# Antibody swaps against a bacterial DUF7352 domain-containing protein

This site on a bacterial DUF7352 domain-containing protein mixes aromatic and aliphatic side chains with charges of both signs, spread over strands and loops. An antibody has to cover the nonpolar surface while finding partners for the polar groups that it shields from water.

Target sequence: MKKTIWKYAVLIQDTQKIEMPKGAKLLTVQVQRGIAFIWAMVNPMNTEVERIIKMVGTGHDLSEQIMGDYIGTFQINNEWGGLVFHVFDGGEK

Starting antibody Fv: VH: EVQLVESGGGLVQPGGSLRLSCAASGFSISDYSMHWVRQAPGKGLEWVASIYVSLGSISYADSVKGRFTISADTSKNTAYLQMNSLRAEDTAVYYCARDDGLDGYPGSALEYWGQGTLVTVSS VL: DIQMTQSPSSLSASVGDRVTITCRASQSIGPFLAWYQQKPGKAPKLLIYSVFVLQSGVPSRFSGSRSGTDFTLTISSLQPEDFATYYCQQYPSSLLTFGQGTKVEIK

Modelled complex:
């Protein structure tokens, strides 16, 4: 059984779909050179499926949302200060 | 400023040998993977070899395995490609390239390239 | 070994056209796909890595996308400086493989 760690670039947006091997375990999110990446433990031999990734800023109202499991928090700096995003595993589709 | 300068190309007979050098400046090769990519006249790009310098992890394309040796000398900040048993199909411009250095994994996108050095294998 | 098949091998287009180039992997490579631009007599230049991330200094008219093992480079409005040969490249393992290239020419 093959197992490895892959990284996936993510967009800064509320919801997105990323193709990943089925059953991927999302490990963490970090920033490299201003780009956010999610690291996932995957079996490269598994069929790829859409994985839903959700992001929210600090203080956003989540009362009506199902976010899924927390992956991590990252910060992007710009000329006006830092932007902070909290990233959640929305599950497989 | 990142620069890669290849040297050592030239005309060589089949069965001969050449050693290519890639002198790096503006960064330490010990933090990156270094790669050789070649392009035959009028043809596409063909990856040749890679070395992840700090761990000494090396990989080769099947077409050069057993004939070419990639190496690095961190004290000179230089990567090398020793090419033995050269064949006519090895005729190409040889580019040195550096990956982005973001992961410890040797297969990566090639962020910086040298201008290339021509190797001609002909009788 | 992983084979990368580019299509088309060449195309003719006019300034302002939307251009699409496709690269298909012979097996799953995840998101480890880069695109390069090469002009005659010059070294290749990295445009896009990780499927859709633009390299610094690359204009926003370039974009990348993926569906399974099919990868697409799109130039939304072709400019005179975009006439070049484009290569895809996979990199999820210790072996790197380039596509055969796509030459974009003036119509």
């Amino acid at each position: 059984m093959k197992k490895t760690i892959w990284k996936y670039a993510v967009l800064i947006q509320d919801t997105q779909k990323i193709e990943m091997p089925k059953g991927a375990k999302l490990l963490t999110v970090q920033v490299q050179r201003g780009i956010a990446f999610i690291w996932a433990m995957v079996n490269p031999m598994n069929t790829e499926v859409e994985r839903i990734i959700k992001m929210v800023g600090t203080g956003h109202d989540l009362s009506e949302q199902i976010m899924g499991d927390y992956i991590g928090t990252f910060q992007i700096n710009n000329e006006w200060g830092g932007l902070v995003f909290h990233v959640f595993d929305g599950g497989e589709k | 400023e990142v620069q890669l300068v290849e040297s050592g190309g030239g005309l060589v007979q089949p069965g001969g040998s050449l050693r290519l050098s890639c002198a790096a400046s503006g960064f330490s090769i010990s933090d990156y993977s270094m790669h050789w990519v070649r392009q035959a006249p009028g043809k596409g790009l063909e990856w040749v070899a890679s070395i992840y310098v700090s761990l000494g992890s090396i990989s080769y394309a099947d077409s050069v395995k057993g004939r070419f040796t990639i190496s690095a000398d961190t004290s000179k900040n230089t990567a090398y490609l020793q090419m033995n048993s050269l064949r006519a199909e090895d005729t190409a411009v040889y580019y040195c390239a550096r990956d982005d250095g973001l992961d410890g994994y040797p297969g990566s996108a090639l962020e910086y390239w040298g201008q290339g050095t021509l190797v001609t294998v002909s009788s | 070994d992983i084979q990368m098949t580019q299509s088309p091998s060449s195309l003719s287009a006019s300034v302002g056209d939307r251009v699409t180039i496709t690269c298909r992997a012979s097996q799953s490579i995840g998101p480890f796909l880069a695109w390069y631009q090469q002009k005659p007599g010059k070294a290749p230049k990295l445009l896009i890595y990780s499927v859709f991330v633009l390299q610094s200094g690359v204009p926003s008219r370039f974009s990348g996308s993926r569906s399974g093992t099919d990868f697409t480079l799109t130039i939304s409005s072709l400019q005179p400086e975009d006439f070049a040969t484009y290569y895809c490249q996979q990199y999820p393992s210790s072996l790197l493989t380039f596509g055969q290239g796509t030459k974009v020419e003036i119509k």

Residues are numbered sequentially along each chain, not by an antibody scheme. All structures and binding outcomes here are computational predictions, not measurements.

At the start, the heavy-chain CDR-H3 loop meets target K7, Q32 and R33. Light-chain loops cover target W6, Y8 through L11, and I35, while the light-chain framework reaches target E19 and E48. Each mutant is built on the current lead, initially this starting design, and compared with it.

## Heavy-chain Y32→N / light-chain S28→Q

Heavy-chain Y32 in CDR-H1 has no stable contact, while light-chain S28 in CDR-L1 hydrogen-bonds to target E48. The mutant is predicted to bind far more weakly and is dropped. It cannot be placed reliably on the target, so neither swap can be singled out as the cause.

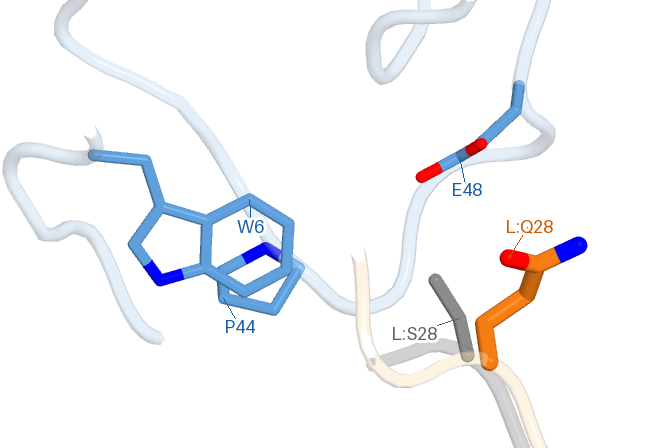
Light-chain S28→Q, with the old side chain in gray, the new one in orange, and target W6, P44 and E48 in blue. In every panel, a dashed line is a polar contact in that particular model; the text follows the consensus of the predictions, so the two can differ.

## Heavy-chain D100→M

D100 in CDR-H3 only grazes target R33. The swap is predicted to boost binding, and this mutant becomes the current lead. M100 lies against R33 and hydrogen-bonds to it through its own backbone. A flexible, nonpolar side chain may suit the arginine's hydrocarbon stem better than an acid that forms no salt bridge.

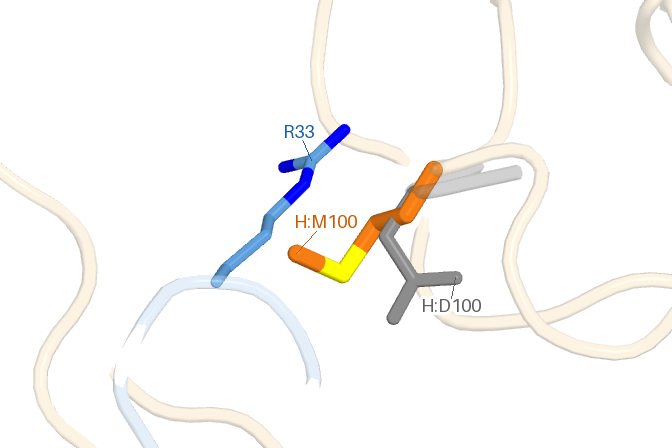
Heavy-chain D100→M beside target R33.

## Heavy-chain S54→G

S54 in CDR-H2 makes no lasting contact with the target. Predicted binding is essentially unchanged, so serine stays. Glycine makes no contact either, suggesting that the hydroxyl adds little to the interface.

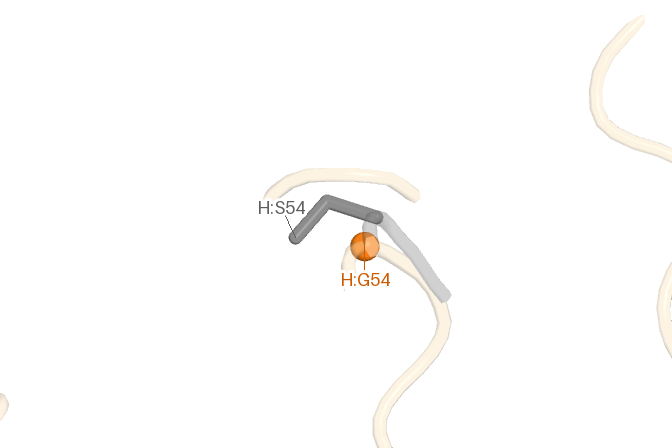
Heavy-chain S54→G, with no target residue close enough to draw.

## Heavy-chain L102→F / E111→Y

In CDR-H3, L102 rests against target Q32 and R33, and its backbone hydrogen-bonds to Q32. E111 forms a salt bridge with R33. Predicted binding is far weaker, and the pair is discarded.

F102 has no stable contact and Y111 only brushes R33, although light-chain F52 gains contact with target V10. Losing both packing and charge pairing around Q32 and R33 probably explains the drop, but the two effects are not separated here.

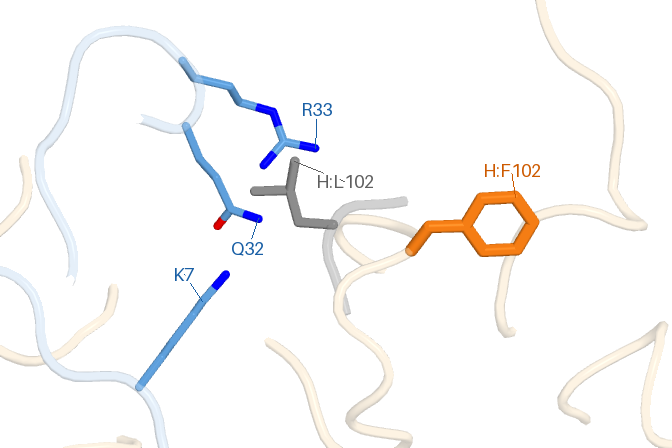
Heavy-chain L102→F with target K7, Q32 and R33.

## Heavy-chain L102→G / light-chain F52→Y

Heavy-chain L102 contacts target Q32 and R33, and light-chain F52 in CDR-L2 sits against target A9. This mutant is predicted to bind worse, so neither swap is kept.

Y52 touches target A9 and L11 and hydrogen-bonds to the A9 backbone, whereas G102 loses the leucine's contacts. The missing side chain and a more flexible CDR-H3 may outweigh anything the tyrosine adds.

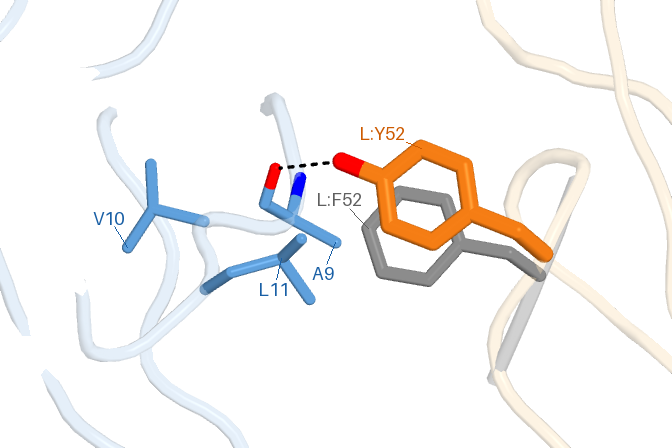
Light-chain F52→Y with target A9, V10 and L11.

## Heavy-chain E111→Q

This swap replaces the acid that pairs with target R33 by a neutral amide of similar size. It is predicted to diminish binding sharply, and E111 stays.

Q111 has no stable contact, and the backbone hydrogen bond from heavy-chain L102 to target Q32 also disappears. The negative charge therefore seems important, perhaps partly because the salt bridge positions the rest of the loop.

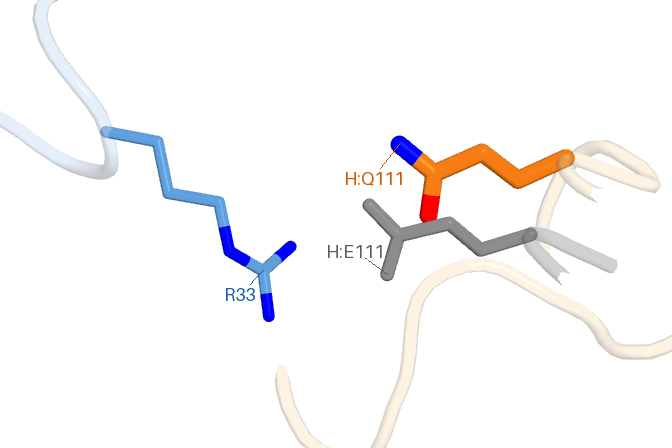
Heavy-chain E111→Q beside target R33.

## Light-chain F32→Y / P92→L

F32 in CDR-L1 lies against target W6 and K7, while P92 in CDR-L3 has no consistent contact. The mutant is predicted to bind more tightly and becomes the current lead.

Y32 still covers W6 and now hydrogen-bonds to the K7 backbone, while L92 also settles against W6. The added hydroxyl and fuller burial of the tryptophan could both help, but neither swap is tested alone.

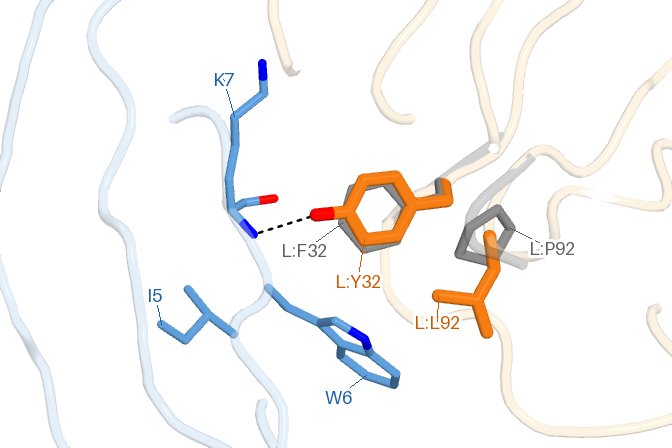
Light-chain F32→Y / P92→L with target I5, W6 and K7.

## Light-chain P31→I

P31 in CDR-L1 rests on target Y8. Isoleucine is predicted to be strongly deleterious and is not kept. No reliable bound arrangement emerges, so contacts cannot explain the result. One possibility is that a bulky, β-branched side chain fits poorly this close to the target strand.

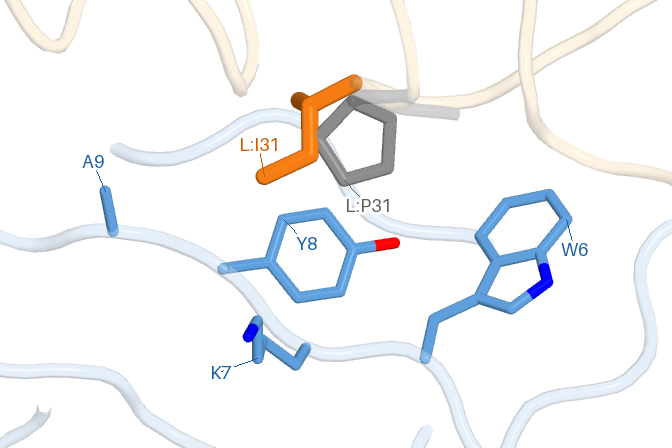
Light-chain P31→I, laid onto the earlier design's pose, with target W6, K7, Y8 and A9.

## Heavy-chain S108→D

S108 in CDR-H3 has no stable partner on the target. Predicted binding is stronger with aspartate, and this mutant takes over as the current lead.

D108 has no stable partner either, so direct contacts do not account for the gain. The acid might shape the loop or offer longer-range attraction to target K7 and R33.

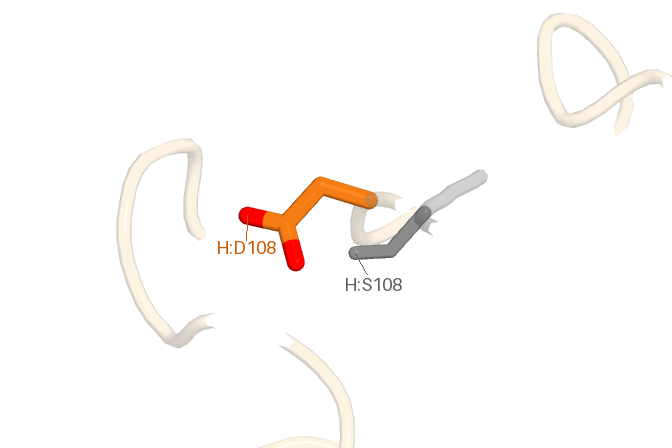
Heavy-chain S108→D, with no target residue within drawing range.

## Heavy-chain P106→L

P106, also in CDR-H3, does not engage the target. The swap is predicted to be neutral and is not adopted. Leucine finds no partner, so its extra nonpolar surface presumably goes unused.

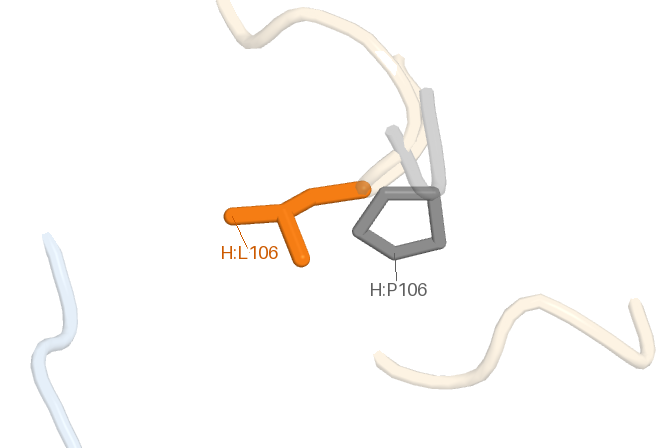
Heavy-chain P106→L, with no target residue near enough to show.

## Heavy-chain M100→Y / L102→V

Both residues lie against target R33, and L102 also covers target Q32. Their backbones hydrogen-bond to R33 and Q32, respectively. The mutant is predicted to bind more weakly, leaving the current lead in place.

Y100 still touches R33 and V102 touches only Q32, but both backbone hydrogen bonds are gone. Heavy-chain D103 gains a hydrogen bond to Q32, apparently too little to compensate. Either new side chain could be shifting the loop's backbone.

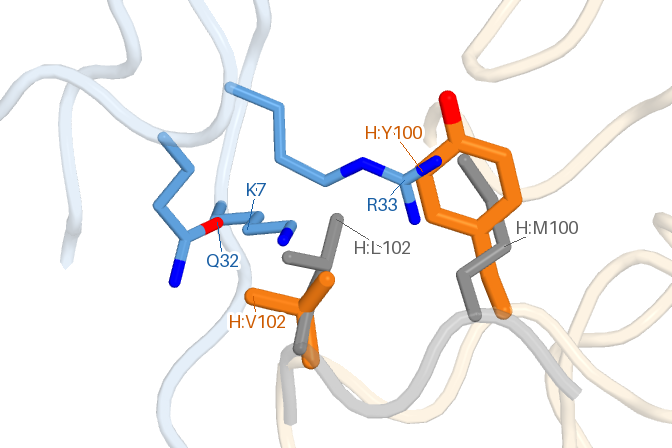
Heavy-chain M100→Y / L102→V with target K7, Q32 and R33.

## Light-chain V53→M

V53 in CDR-L2 sits against target I35. Methionine is predicted to diminish binding, so valine stays.

M53 contacts target A9 and L11 instead. Light-chain Y49 picks up I35 and heavy-chain L102 reaches target F37, but heavy-chain M100 loses its packing against target R33. The longer side chain seems to shift the fit across both chains, and the new contacts do not appear to repay that cost.

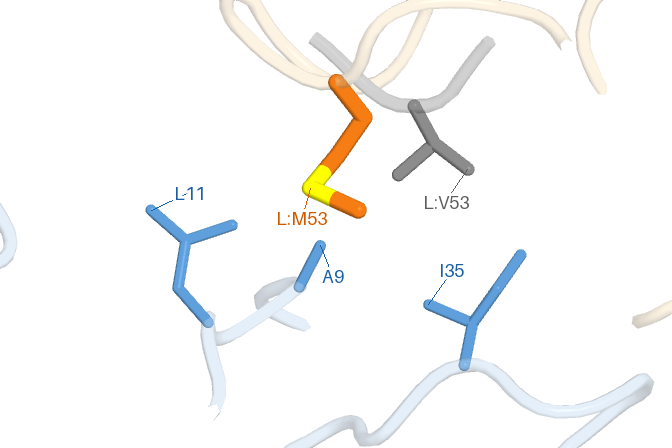
Light-chain V53→M with target A9, L11 and I35.

## Heavy-chain V53→A

This valine, in CDR-H2, makes no sustained target contact. Predicted binding stays about the same, and the current lead is retained. A53 is likewise unengaged, and a hydrogen bond appears between heavy-chain D103 and target Q32 without evident benefit.

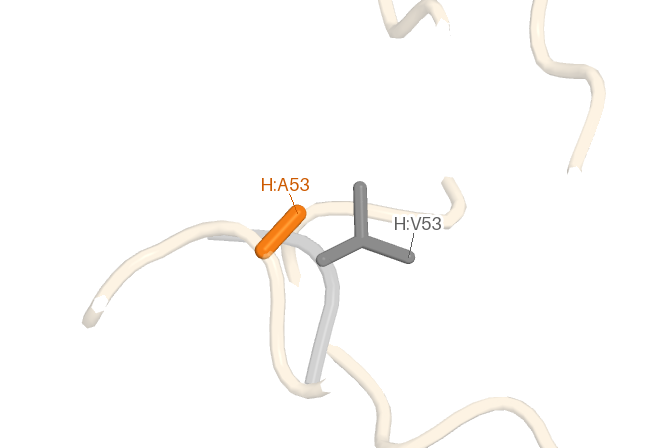
Heavy-chain V53→A, with no target residue close enough to appear.

## Heavy-chain I58→T

I58 in CDR-H2 has no regular contact with the target. Threonine is predicted to be neutral and is not carried forward. It also makes no contact, which may be why the added polarity is tolerated. Heavy-chain D103 again bonds to target Q32.

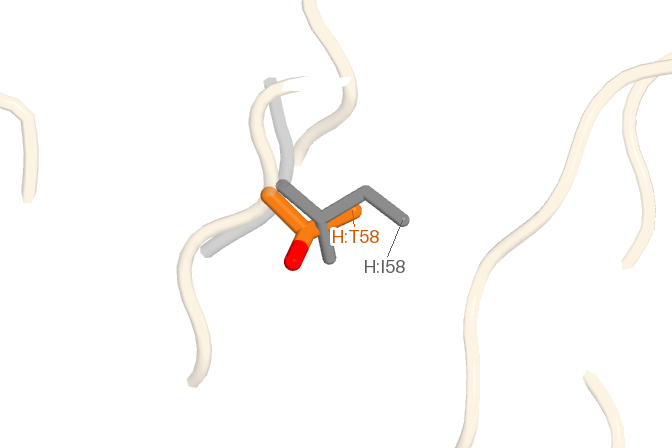
Heavy-chain I58→T, with no target residue in drawing range.

## Heavy-chain G107→P

G107 in CDR-H3 lacks a stable target contact. The mutant is predicted to bind about as well as the current lead, which keeps its place. P107 adds no contact, though the bond from heavy-chain D103 to target Q32 recurs. The loop apparently accepts a stiffer backbone here.

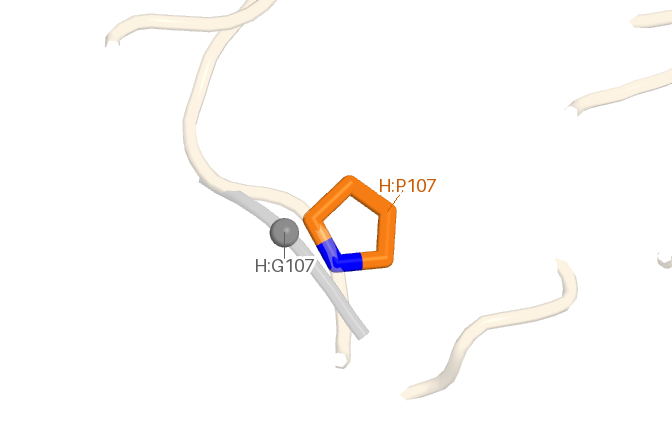
Heavy-chain G107→P, with no target residue near enough to draw.

## Heavy-chain E111→D

This swap shortens the acid that pairs with target R33 by one methylene. Predicted binding is weaker, and glutamate is retained. D111 still forms the salt bridge, so charge alone seems insufficient. Glutamate's reach probably allows a better pairing geometry.

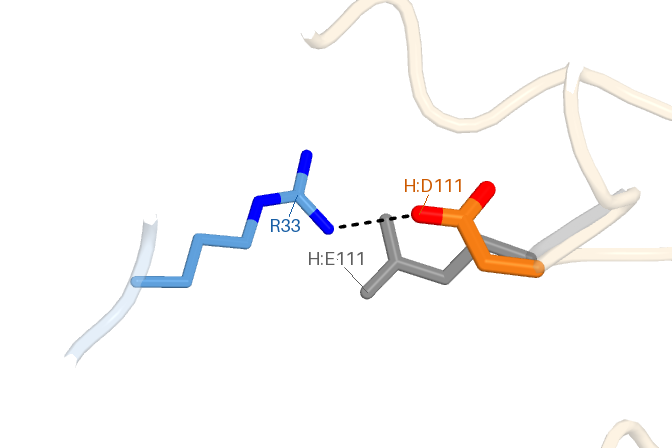
Heavy-chain E111→D beside target R33.

## Light-chain P31→D

In the current lead, P31 touches target W6 and Y8. Predicted binding hardly changes with aspartate, and proline stays. D31 keeps only the Y8 contact. The proline ring thus seems dispensable, and isoleucine's earlier penalty more likely reflects bulk or branching.

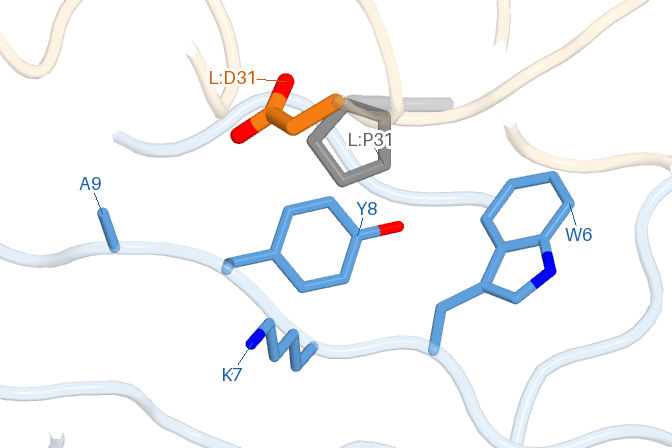
Light-chain P31→D with target W6, K7, Y8 and A9.

## Light-chain S50→F

S50 in CDR-L2 makes only glancing contact with target A9 and F37. The swap is predicted to be neutral and is left out. F50 lies against target K7 and F37, but the cost of accommodating its ring may offset that packing.

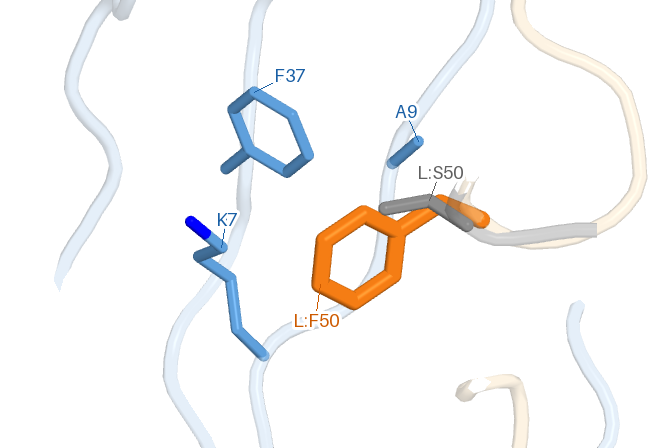
Light-chain S50→F with target K7, A9 and F37.

## Heavy-chain D100→M / S108→D with light-chain F32→Y / P92→L

The best design overall carries these four swaps. It is predicted to bind far more tightly than the starting antibody, and its interface is modelled with confidence.

Final sequence: VH: EVQLVESGGGLVQPGGSLRLSCAASGFSISDYSMHWVRQAPGKGLEWVASIYVSLGSISYADSVKGRFTISADTSKNTAYLQMNSLRAEDTAVYYCARDMGLDGYPGDALEYWGQGTLVTVSS VL: DIQMTQSPSSLSASVGDRVTITCRASQSIGPYLAWYQQKPGKAPKLLIYSVFVLQSGVPSRFSGSRSGTDFTLTISSLQPEDFATYYCQQYLSSLLTFGQGTKVEIK

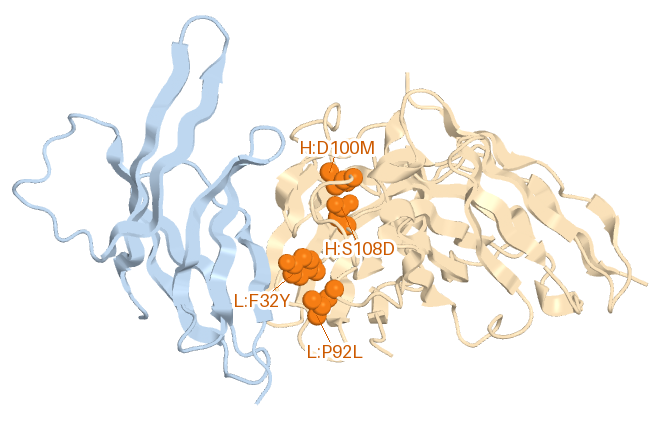
The whole final complex, with the target in pale blue, the antibody in pale orange and side chains that differ from the start as orange spheres.

## What this target wants from a binder

Around target Q32 and R33, the predictions favor glutamate at heavy-chain 111, apparently for both charge and reach. They also favor methionine at heavy-chain 100 and leucine at 102, which combine nonpolar packing with backbone hydrogen bonds. Aspartate is preferred to serine at heavy-chain 108, despite making no stable contact.

Along target W6 to Y8, the favored arrangement pairs light-chain Y32 with L92, covering the tryptophan and bonding to the K7 backbone. Light-chain 31 accepts a compact proline or aspartate, and light-chain V53 suits target I35. Light-chain F52 covers target A9 and L11. The salt bridges from heavy-chain D103 to target K7 and from light-chain R66 to target E19 and E48 persist, as does the light-chain G68 backbone bond to E19, though no swap tests them.

The predictions argue against neutralizing or shortening heavy-chain E111, disturbing the CDR-H3 backbone bonds, or placing isoleucine at light-chain 31 or methionine at light-chain 53. They show little to gain from the swaps tried in CDR-H2 or at heavy-chain 106 and 107, and extra contact alone does not ensure stronger predicted binding.